Side-chain preferences of a nanobody interface on a DUF3870 protein

The target was a DUF3870 domain-containing protein from Actinomycetes, possibly a single domain of it.

Target sequence: MGREIIVTGYAKMPTGTMVRALYGTLAMGARVDIETHTIIEGWASLFAPQTQKWVSELLTGRNLMSDDTEFVDRIQRDYWGSAQGAICQCYRDMVRRYRETYARQEAGSTSQHGSTPATQTGDESPMP

The site combined strand residues (E4, D33 and T38 to I40), a helical stretch bearing K53 and E57, and loops around T36 and from T60 to D68. The binder was a nanobody of 112 residues.

Starting design: EVQLVESGGGLVQAGGSLRLSCVASGIAIRNYLMAWYRQPPGNERDWVATITKRTTNYADSVKGRFTVSRDNAKNTLYLQMNSLEPEDTATYYCWDGKNKIWGQGTLVTVSS

This is the structural model for those sequences.
């Protein structure tokens, strides 16, 4: 009870930005309580520490299995920077990876139907 | 010896309001990540709302109708539920994200 995991998400930074030239890929991660799907702590590889903290606070407490559009809405509304789209894409990639990995690894441990769900891998993820 | 005890559930007509309480004992919940979950009859447990030191977060289905809050002096987590719908019928649980402890639940029934 109380097992936690790390999940990550990635997106390419906008072409022609200094951040793209220096880093190439935006990375996001979360420590997640797997029983509740709640982000206990989140982070992103953003250039400024103040921006990193702001995004981290927005990630904390979100549920990766529930319909919750607020993270993306807040970024689109309140993050007036060139990385806006990349941050949203990172989050969506992280959510997708969490749900796919959970279904593959945890469905086998809780199956009442005698079948393991088909593994879904190879989704297009932004990678360096 | 750490416990979370929910109360305030009951039967209410659609459009009505209820306030749930979750009293913590054996720990101080100040600044903890705390959450409300609900389990509709015959269904899986669903996330409702989370409170952290700095933020509150809500499932889309309850935004604008439910409010999570905390009273540190009373060591109590609250869920104010307004404009209740029959789909809100469930057993509501509080959860302490730091110690990974669940309450026993309180039943909310919303009649049409």
């Amino acid at each position: 009870m109380g097992r936690e995991i790390i999940v990550t998400g990635y997106a390419k930074m906008p072409t022609g930005t200094m951040v793209r030239a220096l880093y190439g890929t935006l990375a996001m991660g979360a420590r997640v309580d797997i029983e509740t799907h709640t982000i206990i702590e989140g982070w992103a590889s953003l250039f400024a520490p103040q921006t990193q903290k702001w995004v981290s606070e927005l990630l904390t407490g979100r549920n990766l299995m529930s319909d919750d559009t607020e993270f993306v809405d807040r970024i689109q509304r309140d993050y007036w920077g060139s990385a806006q789209g990349a941050i949203c894409q990172c989050y969506r990639d992280m959510v997708r990876r969490y749900r796919e990995t959970y279904a593959r690894q945890e469905a086998g441990s809780t199956s009442q139907h005698g079948s393991t769900p088909a593994t879904q891998t190879g989704d297009e993820s932004p990678m360096p | 010896e750490v416990q979370l005890v929910e109360s305030g559930g009951g039967l209410v007509q659609a459009g009505g309001s209820l306030r749930l309480s979750c009293v913590a004992s054996g720990i101080a919940i100040r600044n903890y990540l705390m959450a409300w979950y609900r389990q509709p009859p015959g269904n899986e447990r669903d996330w409702v709302a989370t409170i952290t030191k700095r933020t509150t977060n809500y499932a889309d289905s309850v935004k604008g109708r439910f409010t999570v809050s905390r009273d540190n002096a009373k060591n109590t987590l609250y869920l104010q539920m307004n404009s209740l719908e029959p789909e809100d019928t469930a057993t509501y649980y509080c959860w302490d994200g730091k110690n990974k402890i669940w309450g026993q639940g309180t039943l909310v029934t919303v009649s049409s």

All structures and changes in binding were computed, and none was checked by experiment. Both chains are numbered sequentially, without an antibody numbering scheme. A script chose the substitutions, all in the binder, and each variant was compared with the working design, the best one up to that point.

1. R54→T and N57→L in CDR2, with W95→L in CDR3, had a strongly negative predicted effect. R54 had formed a salt bridge with target E57, N57 had hydrogen-bonded to the target's T60 backbone and R62, and W95 had lain against target D33, T36 and T38. The variant could not be placed reliably on the target, and no single substitution could be blamed.

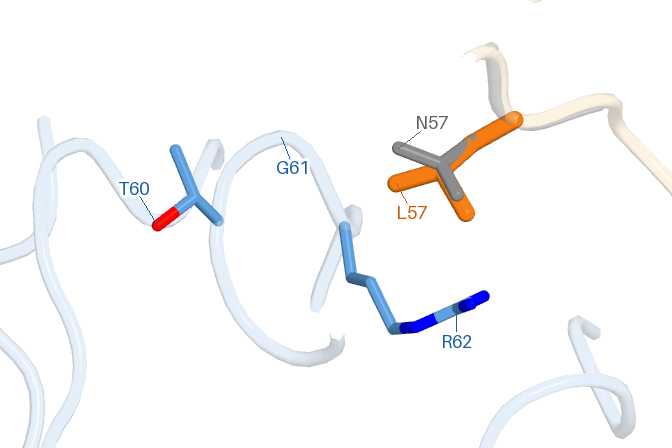
N57→L superposed on the earlier pose near target T60, G61 and R62, with the old side chain gray, the new one orange and target residues blue. In every panel, a dashed line is a polar contact in that particular model; only those that persist from model to model count as bonds in the text.

2. With K100→F in CDR3, predicted affinity fell sharply. The lysine had formed salt bridges with target E4 and D33. Phenylalanine cannot pair with these carboxylates, which probably explains why no convincing complex emerged.

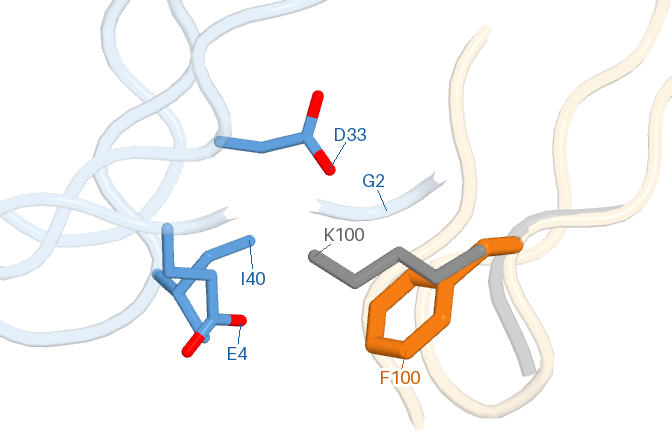
K100→F superposed on the earlier pose, with target G2, E4, D33 and I40.

3. The CDR2 substitutions T50→I, T55→V and N57→T were together predicted to be highly deleterious. T50 had hydrogen-bonded to the backbone of target G61 and N57 to the flanking residues, whereas T55 only grazed the target. Removing or shortening polar groups along this loop may have been costly, although the binding mode was too uncertain to tell.

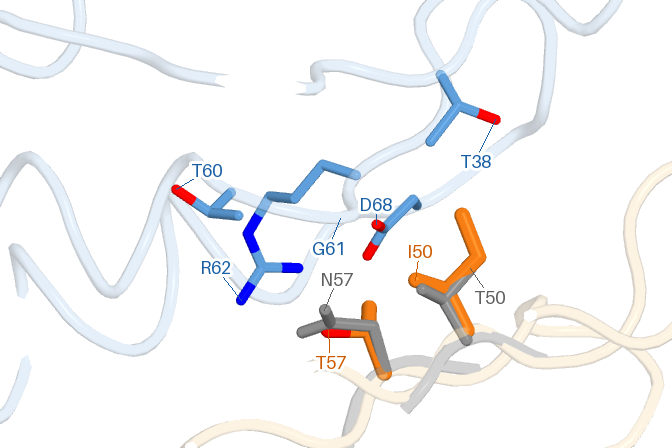
N57→T and T50→I superposed on the earlier pose, with target T38, T60, G61, R62 and D68.

4. R54→W in CDR2 was expected to enhance affinity, and the variant became the working design. Arginine had paired with target E57 but also lay near the like charge of target K53. Tryptophan hydrogen-bonded to E57 and packed against both it and target T60, so broader packing without repulsion plausibly outweighed the lost salt bridge. Elsewhere, binder L33 reached target G61, and binder W102 engaged target E35.

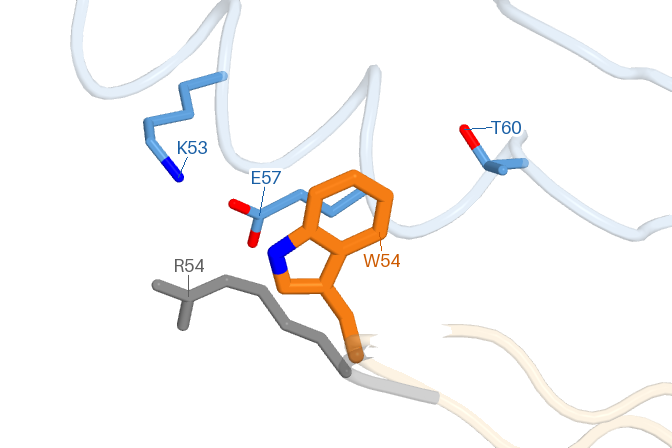
R54→W beside target K53, E57 and T60.

5. K100→G in CDR3 was expected to reduce affinity greatly. It removed the salt bridges to target E4 and D33 and the packing against target M1 and G2, leaving no dependable pose. That glycine fared as poorly as phenylalanine suggested a need for the lysine's charge and reach.

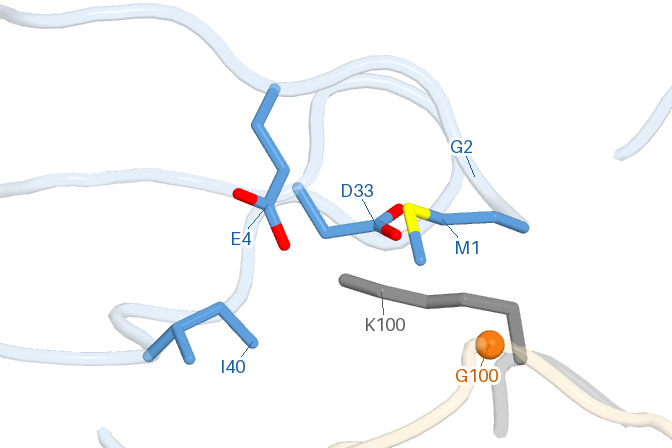
K100→G with target M1, G2, E4, D33 and I40.

6. For W95→E in CDR3, the predicted effect was strongly negative. The indole had covered target D33, T36 and T38, and the variant had no well-defined placement. Glutamate offered less packing surface and may also have been repelled by D33.

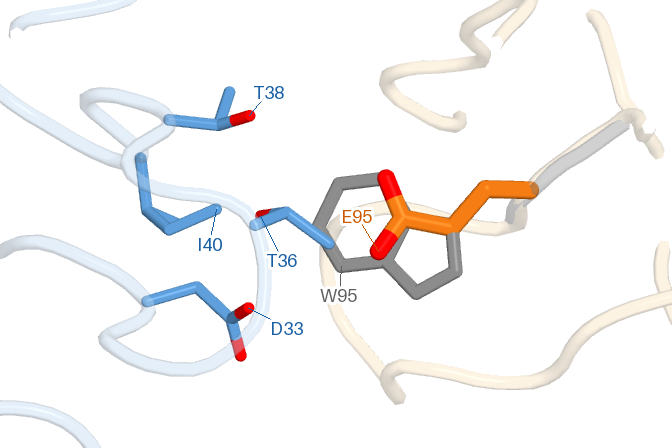
W95→E superposed on the earlier pose, with target D33, T36, T38 and I40.

7. Predicted affinity dropped steeply with T55→N in CDR2 and W95→M in CDR3, and no reliable complex was obtained. Binder T55 had only brushed target E57 and T60, making the loss of W95 the likelier cause. A flexible methionine may be a poor replacement for a broad, rigid ring, though this pair did not isolate it.

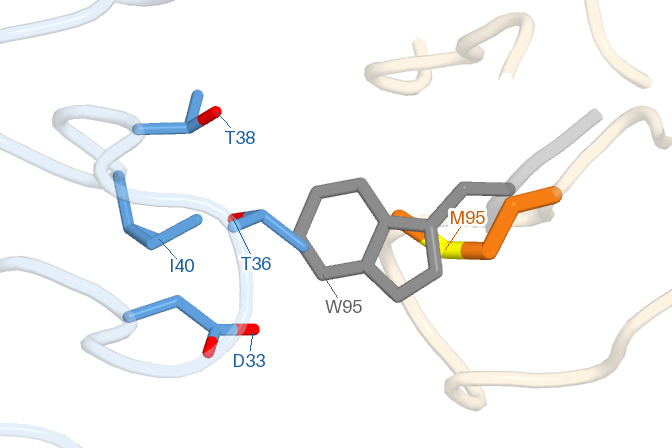
W95→M with target D33, T36, T38 and I40.

8. T55→N with N57→H, both in CDR2, was predicted to be beneficial, and both were carried forward. N55 replaced a marginal contact with a hydrogen bond to the backbone of target E57. H57 kept the asparagine's interactions with target R62, bonded to the target's T60 backbone and packed against target G61. These gains apparently outweighed losses elsewhere, including the salt bridge from binder K63 to target E70, but the credit could not be divided.

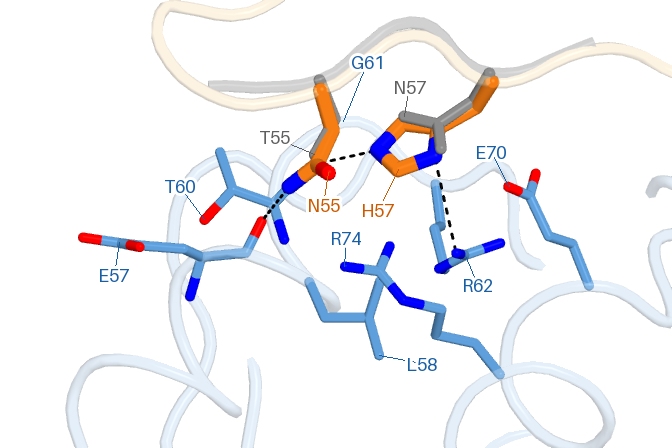
N57→H and T55→N with target E57, L58, T60, G61, R62, E70 and R74.

9. L33→I in CDR1 with N99→E in CDR3 was predicted to be neutral and was not retained. Isoleucine stayed against target I40 while exchanging target T38 and G61 for T60, and binder position 99 had no persistent contact in either form. Binder K100 and W102 gained packing while T50 and H57 lost hydrogen bonds, changes that may have offset one another.

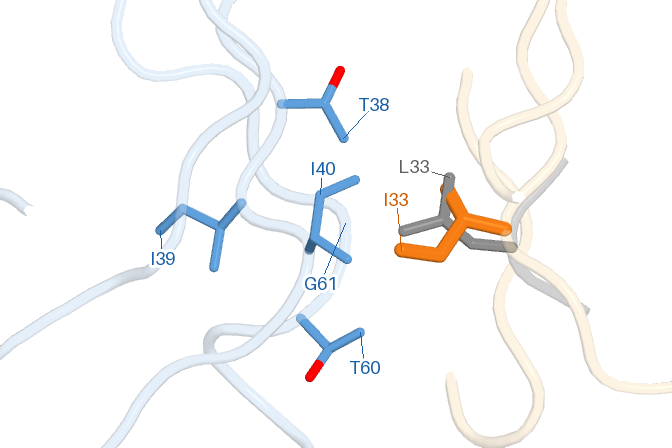
L33→I with target T38, I39, I40, T60 and G61.

10. W95→Q in CDR3 was predicted to be severely deleterious. Glutamine only grazed target D33 and T36 and lost the tryptophan's contact with target T38. Because an uncharged replacement also fared badly, lost ring packing was a better general explanation at this position than charge repulsion.

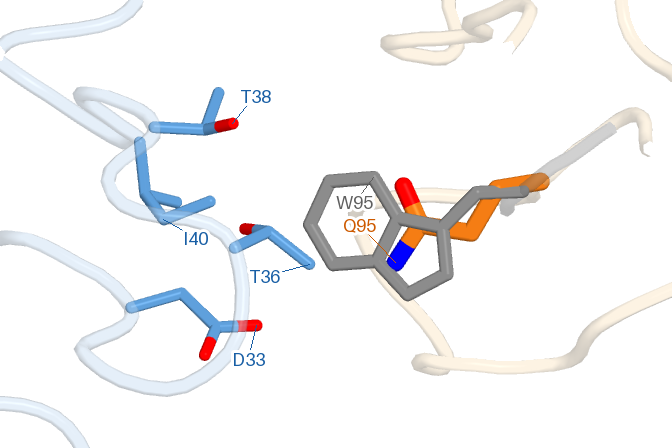
W95→Q with target D33, T36, T38 and I40.

11. N31→D in CDR1 left predicted affinity essentially unchanged and was not adopted. Neither residue made lasting contact with the target, so the added charge probably had little to act on. The bond from binder H57 to target R62 lapsed without evident cost.

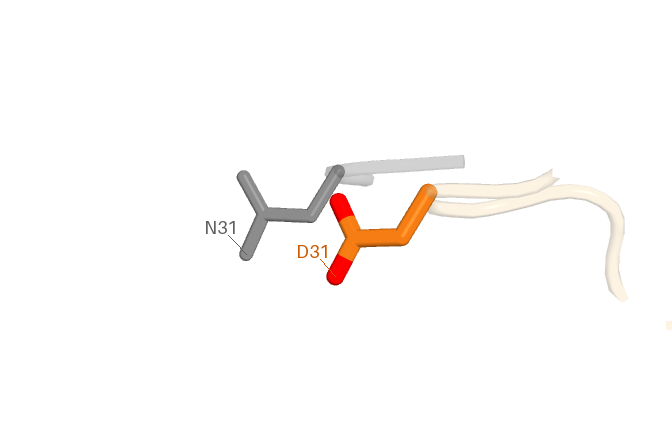
N31→D, with no target residue near enough to be drawn.

12. Predicted affinity rose with Y32→H and L33→I in CDR1 plus T56→V in CDR2, and all three entered the working design. Binder position 32 remained out of steady contact, position 56 still just brushed target E70, and I33 again packed against target I40 and T60. Binder K100 gained packing on target G2 and E4, as did W102 on target E35, while binder Y37 lost its hydrogen bond to target T38. Much of this had also occurred in variant 9, so the contacts did not clearly explain the gain.

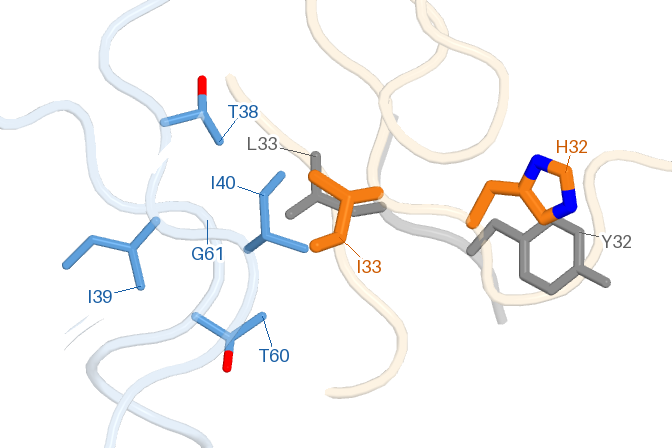
L33→I and Y32→H with target T38, I39, I40, T60 and G61.

13. W54→S with H57→N in CDR2 had a negative predicted effect. Serine still touched target E57 but lost the hydrogen bond to it and the packing on target T60. Asparagine hydrogen-bonded to the target's T60–R62 loop without the histidine's packing. Losing ring surface at either position could have been responsible.

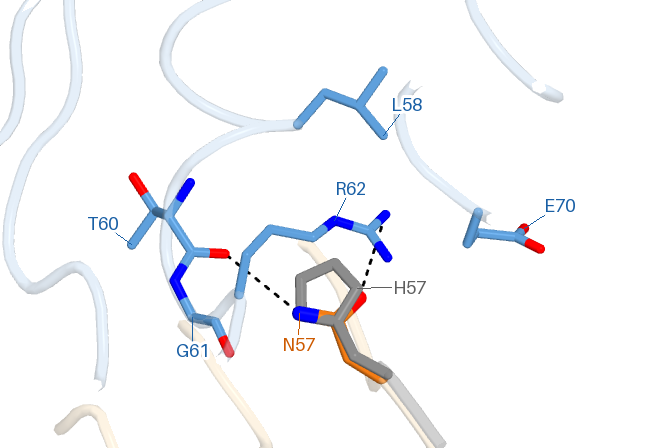
H57→N with target L58, T60, G61, R62 and E70.

14. I33→V in CDR1 and W54→Q in CDR2 were together expected to reduce affinity. The shorter valine made only glancing contacts where isoleucine had packed against target I40 and T60. Glutamine, like serine, touched target E57 without bonding to it or packing on T60. Both changes thinned the interface, and either may have mattered.

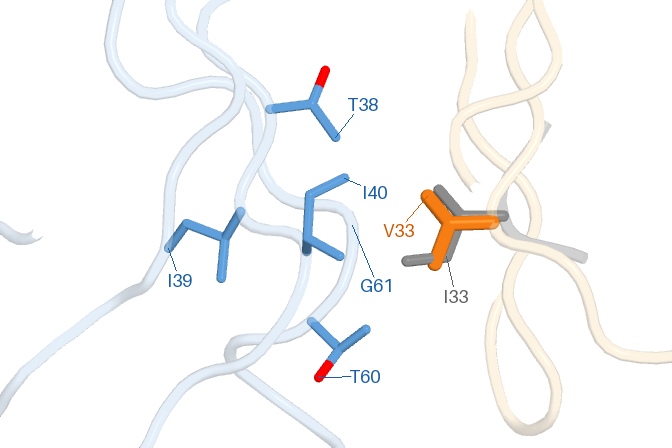
I33→V with target T38, I39, I40, T60 and G61.

15. Predicted affinity fell with I33→N alone, in CDR1. Asparagine merely skimmed target I39, I40 and T60, and although binder Y37, W47 and H57 gained contacts, K100 and W102 lost some packing. A polar amide was presumably a poor partner for the hydrocarbon side chain of target I40.

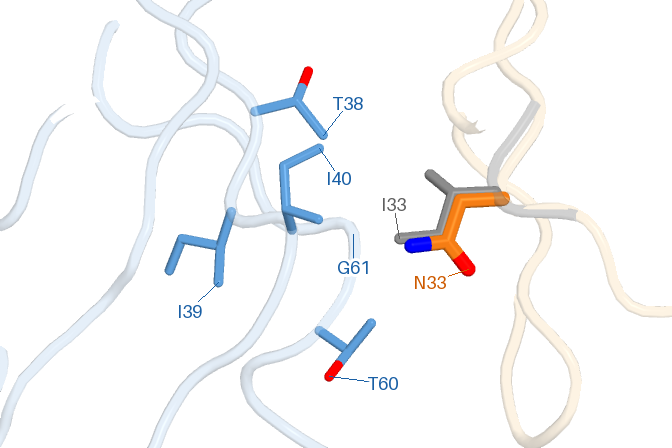
I33→N with target T38, I39, I40, T60 and G61.

16. The predicted effect of Y58→R in CDR2 was negligible, and tyrosine was kept. It had made no stable contact, and arginine only grazed target D68 and E70. No salt bridge formed, which may be why the complementary charge brought no benefit.

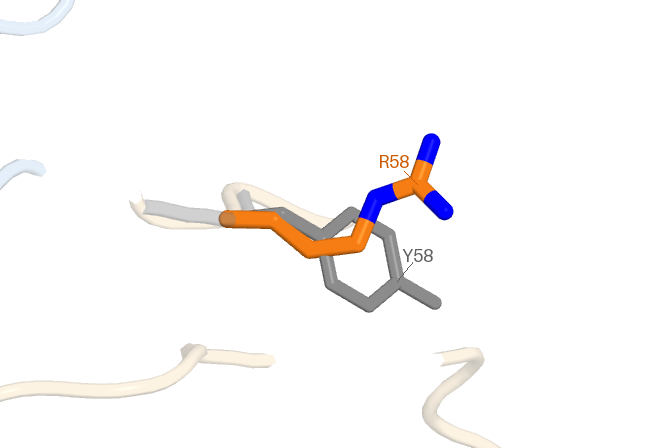
Y58→R, with no target residue near enough to be drawn.

17. T52→A with H57→N in CDR2 was predicted to be deleterious. Alanine gave up most of the threonine's packing on target T60. Asparagine still engaged target R62, but bonded to the backbone of target G61 instead of T60 and no longer packed on G61. Binder W54 also lost its bond to target E57 and its packing on T60, suggesting a wider loosening of CDR2 that a new bond from binder N55 did not offset.

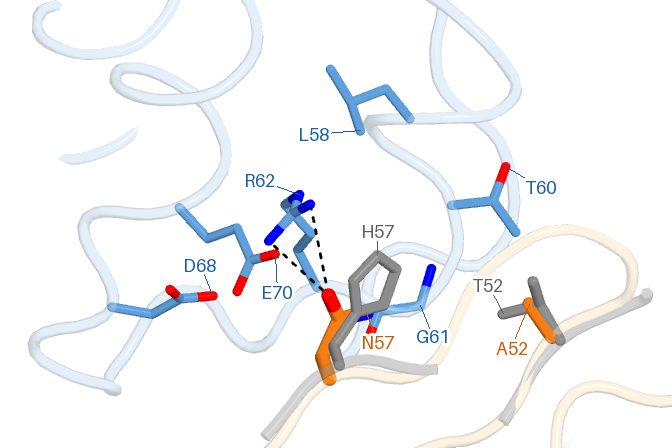
H57→N and T52→A with target L58, T60, G61, R62, D68 and E70.

Variant 12 was the best design overall, carrying Y32→H, L33→I, R54→W, T55→N, T56→V and N57→H. Its interface was modelled with confidence, and its predicted affinity was far above that of the starting design.

Final design: EVQLVESGGGLVQAGGSLRLSCVASGIAIRNHIMAWYRQPPGNERDWVATITKWNVHYADSVKGRFTVSRDNAKNTLYLQMNSLEPEDTATYYCWDGKNKIWGQGTLVTVSS

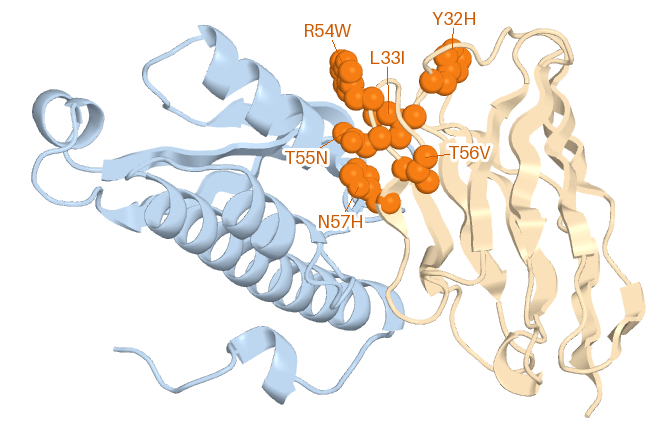
The final complex, with the target pale blue, the binder pale orange and side chains that differ from the start as orange spheres.

On this target, the predictions favored two CDR3 anchors: a long, positively charged K100 between target E4 and D33, and the broad ring of W95 over target D33, T36 and T38. Every variant that replaced either showed a large predicted loss. Binder position 33 suited leucine or isoleucine against target I40, and position 54 suited a tryptophan spanning target E57 and T60.

Along the target's E57–R62 stretch, the predictions favored CDR2 side chains that pack or hydrogen-bond to backbone, namely T50, T52, N55 and H57, although these were tested only in combinations. The binder's framework residues Y37, W47, D60 and W102 completed the interface but were never varied. The predictions argued against removing the charge at binder position 100, shrinking the rings at 54, 57 or 95, and placing a polar residue at 33, while charges added at peripheral positions 31, 58 and 99 brought no evident gain.